Target: nonstructural protein from unclassified Microviridae, possibly a single domain of it.

Target sequence: MKHAVFSVRDTCVGSFLLPMFFQNGAAAVRALGDAVNRPDKDNNFHQHPEHYQLYRVGDFDDETGMLESQVPEFLVDCQSLVR

Starting antibody Fv, numbered sequentially along each chain: VH: QVQLVESGGGLVKPGGSLRLSCAASGFSFRKHWMNWVRQAPGKGLEWVGRINTKMFNYTTDHAAPVKGRFAISRDDSENTLYLQMNSLKTEDTAVYYCTTAIWQLIDGGYTFSMVWGQGTMVTVSS VL: DIQMTQSPSSLSASVGDRVTITCRAGQSVSDDLNWYQQKPGKAPKLLIYAADDLGSGVPSRFSGSGSGTDFTLTISSLQREDFATYYCQQIYSLWSFGGGTKVEIK

A model of the two together, with the target as the first chain:
Amino acid sequence: MKHAVFSVRDTCVGSFLLPMFFQNGAAAVRALGDAVNRPDKDNNFHQHPEHYQLYRVGDFDDETGMLESQVPEFLVDCQSLVR
Amino acid sequence: QVQLVESGGGLVKPGGSLRLSCAASGFSFRKHWMNWVRQAPGKGLEWVGRINTKMFNYTTDHAAPVKGRFAISRDDSENTLYLQMNSLKTEDTAVYYCTTAIWQLIDGGYTFSMVWGQGTMVTVSS
Amino acid sequence: DIQMTQSPSSLSASVGDRVTITCRAGQSVSDDLNWYQQKPGKAPKLLIYAADDLGSGVPSRFSGSGSGTDFTLTISSLQREDFATYYCQQIYSLWSFGGGTKVEIK
């Protein structure tokens, strides 16, 4: 089975955070939306949502152990996930 | 409103050229991959190609039947996508759509949408 | 290019029937599979995304299932407005569409 791989880009640093696995883009957007809306002062997604962007960056095949990269595909700004 | 509007279709002879435009509004055009899809009369949908964003050097991909003949470009300052079609053939006759995927928060829920224009007709005929 | 084989190419059904359309990918596309409805002269309308998630404003009689290579669109109780052509689309890599299924209502 292949698992989609996602990463959040920190636009202030110009780098991608450690990747995360989700079943699909819908699951990733939902999880990030929850993180963005958690009101902790130590939560940078909540404090500065305008700095973070969600991308799909590849796949992991759990039968072969192979990671396959792709040119990152933009999904959404964290700013757009603020409730 | 999120909107895409194609223009520039028309009648052209085989071997000719035509440039299509796609005007975007209501979303962050410069951050999205943009795609062209076509549909010949009475036939199915066929992906034509795509263009990436400035951050990824506007790289493009094309379907095999159009590679080398079609070129995709964009103007992020004008929120406009282009399709340059050269060496046109009768099998290029189709309605051409521009389209992209977006995520939106609507009424407390995160929604995936495919934004399509209305299409512009290209007829390649002698 | 990932080949998308859609079947049947056409079908006829009565109002109230359960309709099933299948789509097979030549290689795994994970859950990156959309279903569209298209009526003559109109742009395609998204019905299902991510294999089984319902698009905005889409009636609950539409449902999707599958993962990897084999996918199904189901219309639980066909309505008169469901006369249309249906397409699957993979967005896992360079996009490709199934050949379409024309649904004719008796």
């Amino acid at each position: 089975m292949k698992h989609a791989v996602f990463s959040v880009r920190d636009t202030c640093v110009g780098s991608f955070l450690l990747p995360m696995f989700f079943q699909n883009g819908a699951a990733a957007v939902r999880a990030l939306g929850d993180a963005v809306n958690r009101p902790d002062k130590d939560n940078n997604f909540h404090q500065h949502p305008e700095h973070y962007q969600l991308y799909r960056v590849g796949d992991f095949d759990d039968e072969t152990g192979m990671l396959e990269s792709q040119v990152p595909e933009f999904l959404v700004d964290c700013q757009s996930l603020v409730r | 409103q999120v909107q895409l509007v194609e223009s520039g279709g028309g009648l052209v002879k085989p071997g000719g050229s035509l440039r299509l435009s796609c005007a975007a509004s209501g979303f962050s055009f410069r951050k999205h991959w943009m795609n062209w899809v076509r549909q010949a009369p009475g036939k199915g949908l066929e992906w034509v190609g795509r263009i990436n964003t400035k951050m990824f050097n506007y790289t493009t991909d094309h379907a095999a039947p159009v590679k080398g003949r079609f070129a995709i470009s964009r103007d992020d300052s004008e929120n406009t996508l282009y399709l340059q079609m050269n060496s046109l053939k009768t099998e290029d006759t189709a309605v051409y759509y521009c389209t992209t995927a977006i995520w939106q928060l609507i009424d407390g829920g995160y929604t995936f949408s495919m934004v399509w224009g209305q299409g512009t007709m290209v007829t390649v005929s002698s | 290019d990932i080949q998308m084989t859609q079947s049947p190419s056409s079908l006829s059904a009565s109002v109230g029937d359960r309709v099933t359309i299948t789509c097979r990918a030549g290689q795994s596309v994970s859950d990156d599979l959309n279903w569209y409805q298209q009526k003559p002269g109109k742009a395609p309308k998204l019905l299902i995304y991510a294999a089984d998630d319902l698009g905005s404003g889409v009636p609950s009689r539409f449902s999707g299932s599958g993962s990897g290579t084999d996918f199904t669109l189901t219309i639980s109780s066909l309505q008169r407005e469901d006369f249309a052509t249906y397409y699957c689309q993979q967005i896992y890599s360079l996009w490709s569409f199934g050949g379409g299924t024309k649904v004719e209502i008796k």

All structures and binding effects described here were computed, and none was measured.

## Step 1: light-chain D31T

Light-chain Asp31, in CDR-L1, hydrogen-bonded to Gln23 in a target loop. With D31T, predicted binding improved relative to the starting design, and the variant became the incumbent. The threonine packed against Gln23 and hydrogen-bonded to the target's Asn24. Its methyl and hydroxyl probably suited these neutral amides better than a charged carboxylate did.

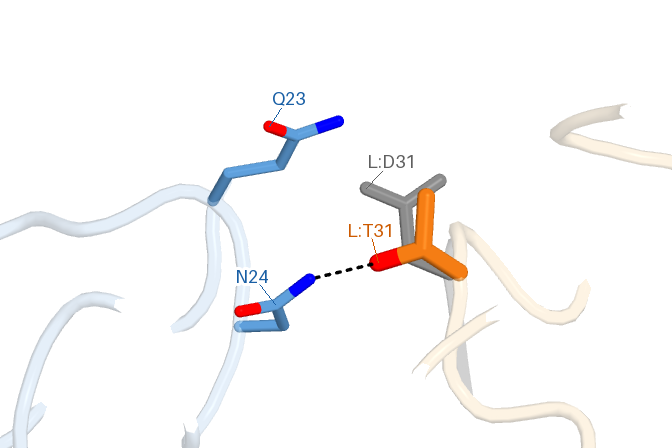
Light-chain D31T beside target Gln23 and Asn24, with the old side chain gray, the new one orange and target residues blue. In every panel, a dashed line is a polar contact in that particular model; some don't hold up in repeat predictions, and the text doesn't count them.

## Step 2: heavy-chain M55E, W103N and L105Y

Heavy-chain Met55, in CDR-H2, rested on the target's Arg9, Phe16 and Tyr55. In CDR-H3, Trp103 covered target Gly25, Ala26, Val29, Leu75 and Val76, while Leu105 lay against Arg83. With M55E, W103N and L105Y, the modelled binder held the target far less firmly, and all three were discarded.

Glu55 only grazed Arg9. Asn103 kept Val29 and Val76 and hydrogen-bonded to the Leu75 backbone, but lost Gly25 and Ala26. Tyr105 packed on Leu81 and Arg83 and formed a backbone-to-backbone hydrogen bond with Ser80. Lost nonpolar coverage was a plausible cause, though no single mutation could be blamed.

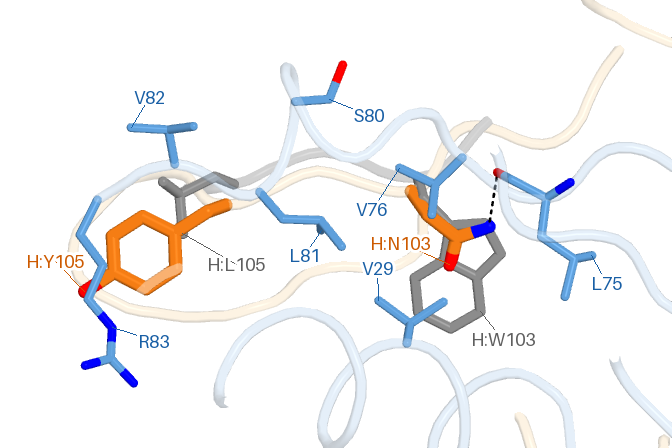
Heavy-chain W103N and L105Y with target Val29, Leu75, Val76, Ser80, Leu81 and Arg83.

## Step 3: heavy-chain F56M

Heavy-chain Phe56, in CDR-H2, packed against the target's Tyr55, Val71 and Pro72. The F56M variant was predicted to lose affinity and was dropped. Methionine still reached Val71 and Pro72 but not Tyr55. A flexible chain probably fitted this surface less well than a flat, rigid ring.

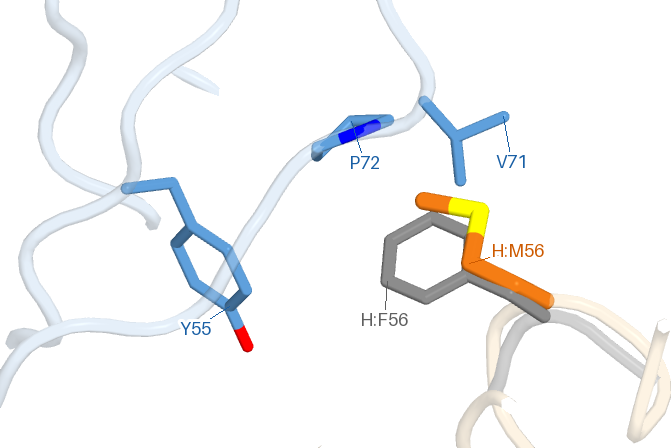
Heavy-chain F56M with target Tyr55, Val71 and Pro72.

## Step 4: heavy-chain M55W, light-chain D53Y and Y92D

Besides heavy-chain Met55, on target Arg9, Phe16 and Tyr55, this step changed two light-chain residues. Asp53, in CDR-L2, formed a salt bridge with target Arg30. Tyr92, in CDR-L3, packed on target Lys2 and Asp59 and hydrogen-bonded to the latter. The computed affinity conferred by M55W, D53Y and Y92D trailed that of the incumbent, which stayed.

Trp55 touched only Arg9, and Tyr53 traded the salt bridge for packing on Ala26. Asp92 paired with Arg56 but sat close to the target's Asp59. Repulsion between those carboxylates may have contributed, although the effects were not separable.

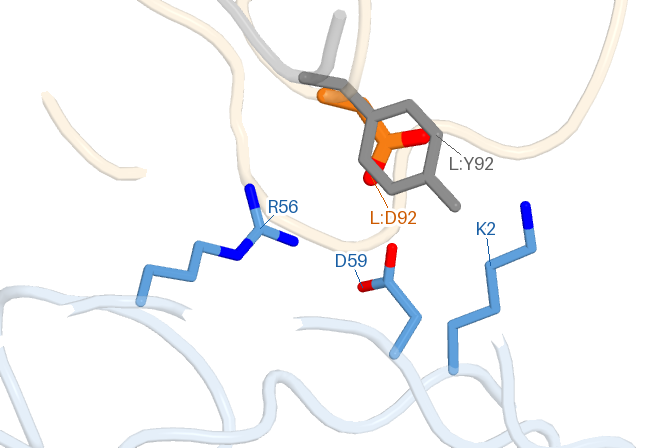
Light-chain Y92D with target Lys2, Arg56 and Asp59.

## Step 5: heavy-chain W33R and M55L, light-chain Y92L

Heavy-chain Trp33, in CDR-H1, lay against Glu73 on a target strand. Heavy-chain Met55 still touched target Arg9, Phe16 and Tyr55, and light-chain Tyr92 touched Lys2 and Asp59. The variant combining W33R, M55L and Y92L was predicted to bind more strongly than the incumbent and replaced it.

Arg33 kept the packing on Glu73 and added a salt bridge, while heavy-chain Asn52 came to rest on Val71. Leu55 retained only Arg9, and Leu92 merely brushed the target. The new charge pair was the most obvious explanation, but this step did not isolate it.

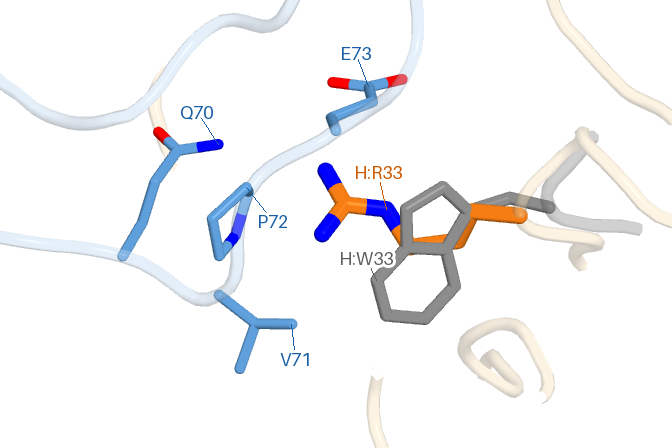
Heavy-chain W33R with target Gln70, Val71, Pro72 and Glu73.

## Step 6: heavy-chain F112L

Heavy-chain Phe112, in CDR-H3, had no stable contact with the target. The F112L variant's predicted affinity increased, and the mutation was carried forward. Leucine made no stable contact either, so the contacts did not explain the gain. An effect on the loop's conformation was one possibility.

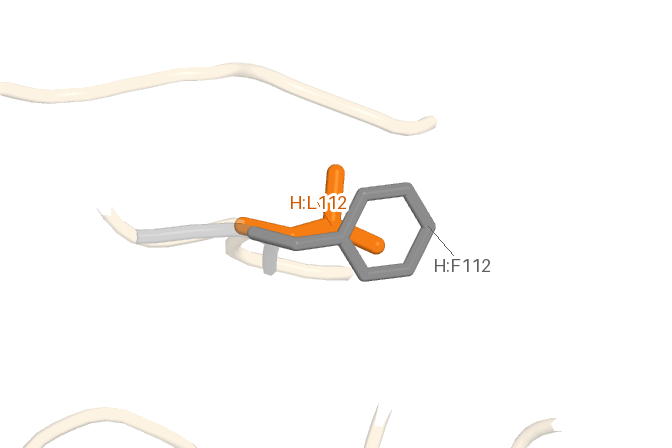
Heavy-chain F112L, with no target residue close enough to draw.

## Step 7: light-chain D32L

Light-chain Asp32, in CDR-L1, formed a salt bridge with Arg56 on a target strand. For D32L, predicted binding weakened sharply relative to the incumbent, and the aspartate stayed. Leucine made only glancing contact with Arg56 and Asp59, and neighboring light-chain Thr31 exchanged its packing on Gln23 for a hydrogen bond to that residue's backbone. Leaving Arg56 without its charged partner was the likely cost.

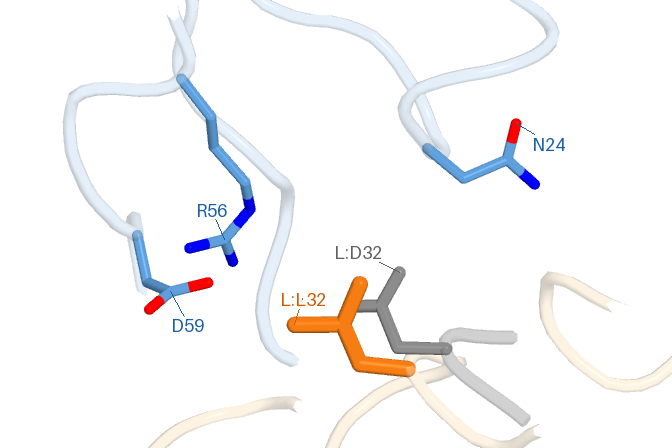
Light-chain D32L with target Asn24, Arg56 and Asp59.

## Step 8: heavy-chain L105D

Heavy-chain Leu105 packed against Arg83, the last residue of the target sequence. With L105D, the binder was predicted to hold the target less firmly, so leucine was retained. The aspartate formed no salt bridge with Arg83 and only skimmed Ser80. The arginine apparently served here as a packing surface, which a short, charged side chain could not exploit.

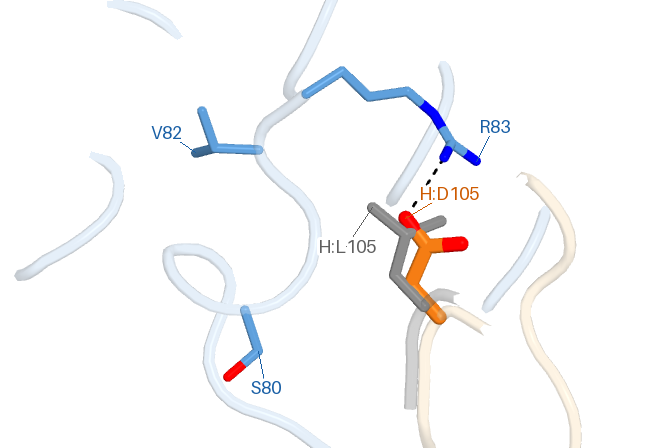
Heavy-chain L105D with target Ser80, Val82 and Arg83.

## Step 9: heavy-chain L55T and F56L, light-chain D53L

Heavy-chain Leu55 rested on target Arg9, and Phe56 on Tyr55, Val71 and Pro72. Light-chain Asp53 paired with target Arg30. The variant carrying L55T, F56L and D53L was expected to lose a great deal of affinity and was set aside.

Thr55 scarcely reached Arg9, Leu56 lost Tyr55, and Leu53 gave up the salt bridge for a faint contact with Ala26. Heavy-chain Asn52 and light-chain Ser30 and Thr31 also lost contacts. Shrinking adjacent CDR-H2 side chains may have loosened the fit, but each mutation's share was unknown.

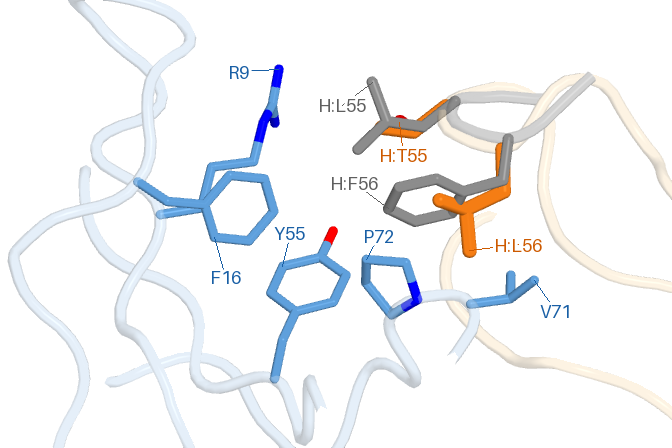
Heavy-chain F56L and L55T with target Arg9, Phe16, Tyr55, Val71 and Pro72.

## Step 10: light-chain D53V

This step changed only light-chain Asp53, the partner of Arg30 on a target helix. The predicted affinity conferred by D53V roughly equalled that of the incumbent, which was kept. Valine had no lasting contact with the target. The salt bridge therefore seemed dispensable, and its loss alone was unlikely to explain steps 4 and 9.

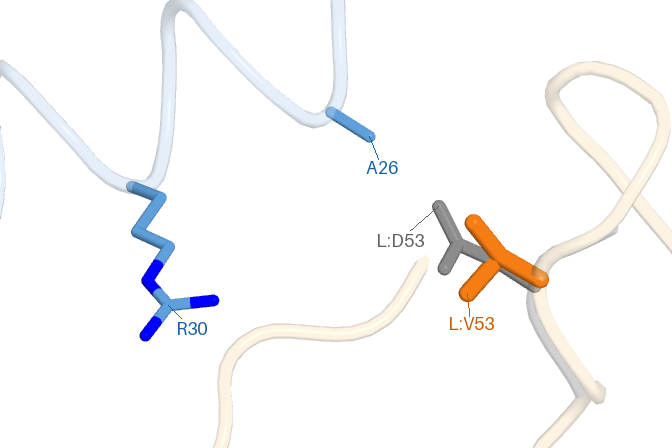
Light-chain D53V with target Ala26 and Arg30.

## Step 11: heavy-chain F56Y

F56Y added a hydroxyl to the heavy-chain ring that lay on target Tyr55, Val71 and Pro72. The variant was computed to bind about as strongly as the incumbent and was not adopted. Like methionine in step 3, tyrosine kept Val71 and Pro72 and lost the target's Tyr55, yet it paid no clear penalty. This suggested that the aromatic ring mattered more than that particular contact.

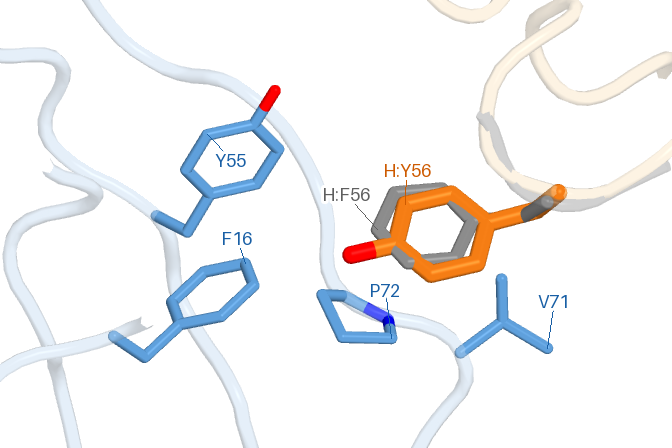
Heavy-chain F56Y with target Phe16, Tyr55, Val71 and Pro72.

## Step 12: light-chain L92N

Light-chain Leu92 lay in loose contact with target Lys2, Arg56 and Asp59. The L92N variant's predicted affinity was essentially maintained, and the incumbent stood. Asparagine brushed the same residues just as lightly. With so little engagement, polar and nonpolar neutral side chains seemed interchangeable.

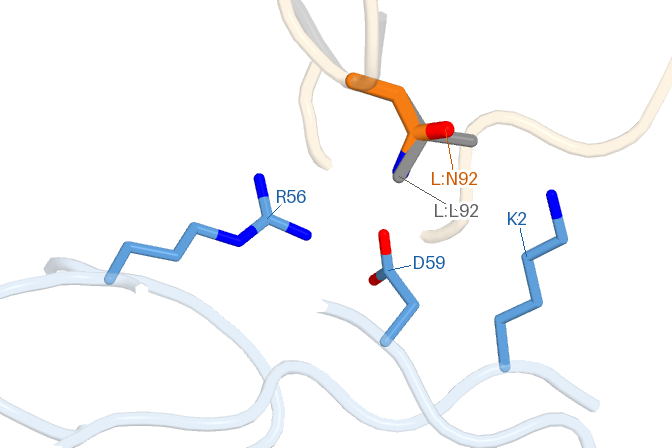
Light-chain L92N with target Lys2, Arg56 and Asp59.

## Step 13: light-chain D32G

D32G removed the light-chain side chain that paired with target Arg56. Predicted binding was greatly weakened relative to the incumbent, and the mutation was rejected. Glycine made no stable target contact. Since both leucine and glycine were costly here, the missing carboxylate was a likelier cause than side-chain size.

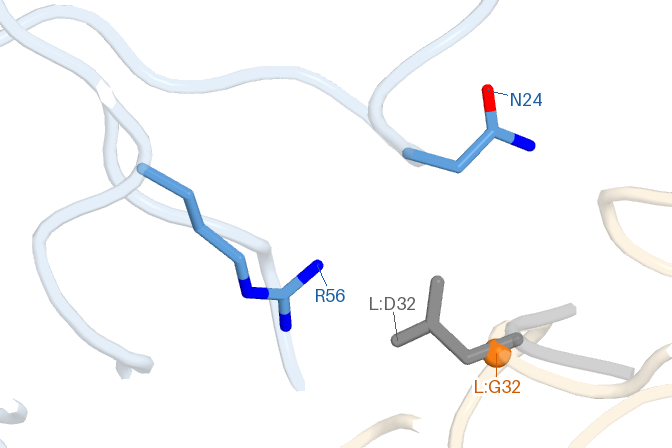
Light-chain D32G with target Asn24 and Arg56.

## Step 14: heavy-chain R33H

Heavy-chain Arg33 packed on target Glu73, formed a salt bridge with it and hydrogen-bonded to the Val71 backbone. With R33H, the modelled binder held the target much less firmly, and arginine stayed. Histidine still packed on Glu73 and hydrogen-bonded to it, but the salt bridge and backbone bond disappeared, as did heavy-chain Asn52's contact with Val71. Shorter and mostly uncharged, histidine probably lacked both the reach and the charge this site favored.

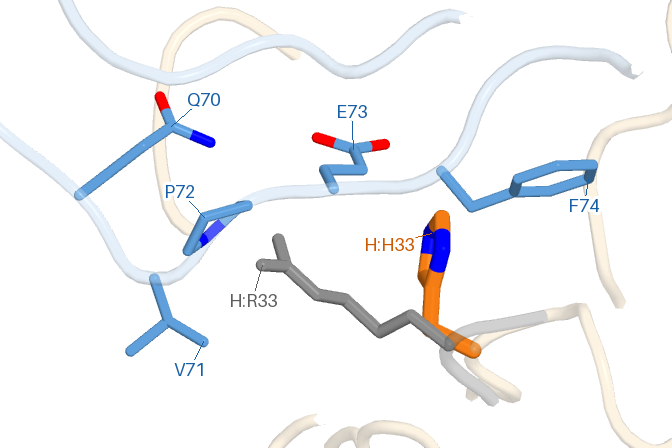
Heavy-chain R33H with target Gln70, Val71, Pro72, Glu73 and Phe74.

## Step 15: heavy-chain L55E

Heavy-chain Leu55 packed against Arg9 on a target strand. The L55E variant was predicted to lose affinity and was not kept. As in step 2, glutamate hardly touched Arg9 and formed no salt bridge, and heavy-chain Asn52 lost its hold on Val71. The glutamate probably sacrificed packing without reaching a geometry in which its charge could help.

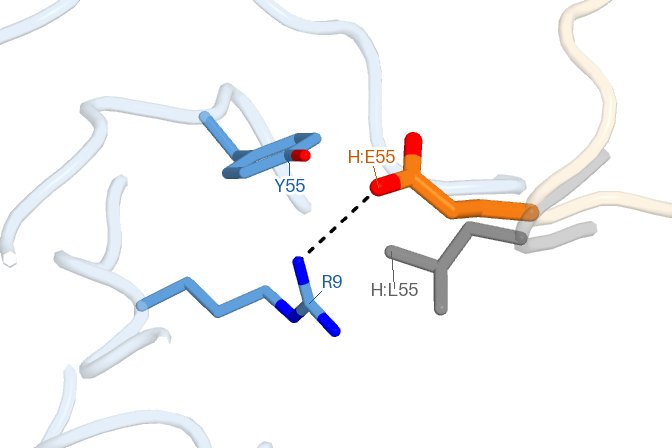
Heavy-chain L55E with target Arg9 and Tyr55.

## Step 16: heavy-chain G108K

Heavy-chain Gly108, in CDR-H3, only grazed target Arg83. The computed affinity conferred by G108K about matched that of the incumbent, which remained in place. Lysine made no persistent target contact, so its positive charge presumably stayed clear of the arginine.

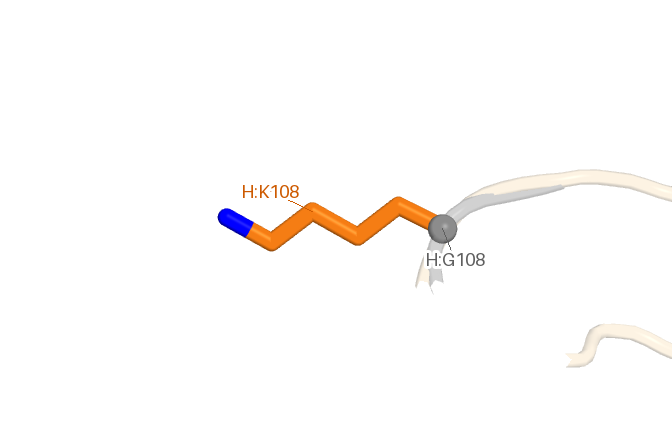
Heavy-chain G108K, with no target residue near enough to show.

## Step 17: heavy-chain G108T

The same heavy-chain glycine, at the fringe of target Arg83, was next replaced by threonine. The G108T variant was predicted to bind about as strongly as the incumbent, so glycine was kept. Threonine also found no stable partner. Tolerance of both a long and a branched side chain suggested a position largely outside the interface.

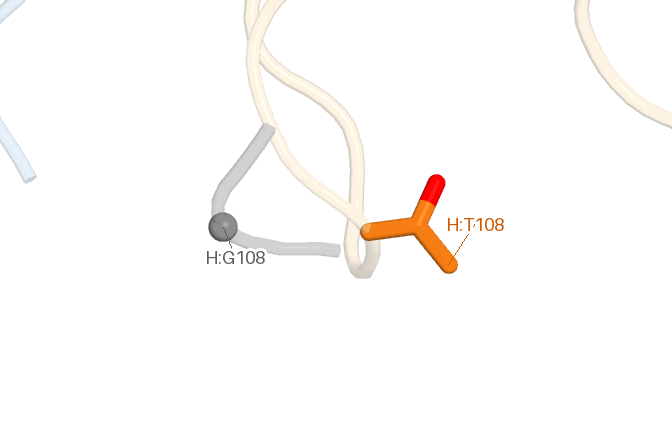
Heavy-chain G108T, with the old binder laid onto the new pose and no target residue close enough to draw.

## Step 18: heavy-chain T59I and Y110F, light-chain S30F

Heavy-chain Thr59, in CDR-H2, lightly touched target Val71. Tyr110, in CDR-H3, packed on target Val29, Arg30, Gly33 and Leu81 and hydrogen-bonded to Asn37, Arg83 and the Leu81 backbone. Light-chain Ser30, in CDR-L1, hydrogen-bonded to the backbone of target Lys2. With T59I, Y110F and S30F, predicted affinity decreased steeply, and the incumbent was unchanged.

Ile59 had no stable contact. Phe110 preserved the packing but none of the hydrogen bonds, and Phe30 packed on Lys2 instead of bonding to it. Heavy-chain Arg33 also lost its bond to the Val71 backbone. The missing hydroxyls were a plausible cause, though no mutation was tested alone.

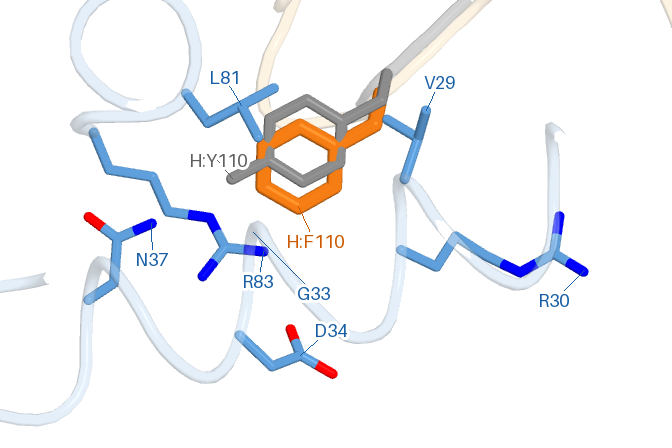
Heavy-chain Y110F with target Val29, Arg30, Gly33, Asn37, Leu81 and Arg83.

## The final design and the target's preferences

The best design was the incumbent from step 6, carrying heavy-chain W33R, M55L and F112L and light-chain D31T and Y92L. Its predicted binding was far better than the starting design's, and its interface was modelled with confidence.

Final sequence: VH: QVQLVESGGGLVKPGGSLRLSCAASGFSFRKHRMNWVRQAPGKGLEWVGRINTKLFNYTTDHAAPVKGRFAISRDDSENTLYLQMNSLKTEDTAVYYCTTAIWQLIDGGYTLSMVWGQGTMVTVSS VL: DIQMTQSPSSLSASVGDRVTITCRAGQSVSTDLNWYQQKPGKAPKLLIYAADDLGSGVPSRFSGSGSGTDFTLTISSLQREDFATYYCQQILSLWSFGGGTKVEIK

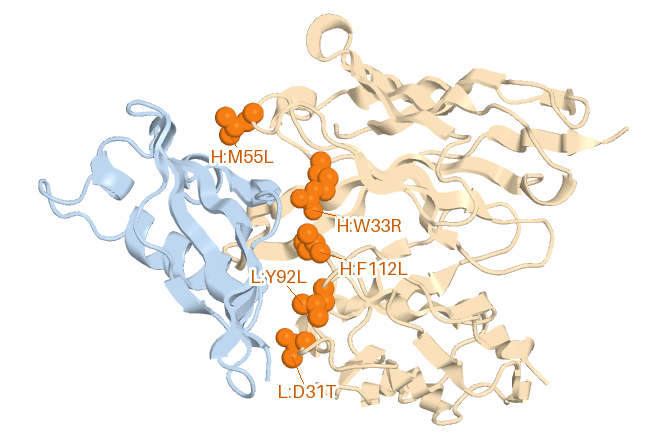
The whole final complex, with the target pale blue, the binder pale orange and side chains that differ from the start as orange spheres.

The predictions most clearly favored two charge pairs: heavy-chain Arg33 with target Glu73, and light-chain Asp32 with target Arg56. They also favored an aromatic ring at heavy-chain 56 over target Val71 and Pro72, and leucine at heavy-chain 55 and 105 against target Arg9 and Arg83. Threonine was preferred at light-chain 31, beside target Gln23 and Asn24, and leucine at heavy-chain 112, for reasons the contacts did not reveal.

Heavy-chain Trp103 and Tyr110 made broad contacts around the target helix bearing Val29. The predictions favored keeping the large nonpolar ring and the hydrogen-bonding hydroxyl, although both were changed only alongside other mutations. Heavy-chain Lys31, paired with target Asp77, and His32, on Phe74, went untested. Light-chain 53 and 92 and heavy-chain 108 tolerated the single substitutions tried.

The predictions argued against stripping either key charge pair and, less certainly, against placing an acid at light-chain 92 beside target Asp59. They also disfavored choosing an acid simply because a target arginine was near: Arg56 rewarded one, Arg30 seemed indifferent, and Arg9 and Arg83 were better met by nonpolar packing.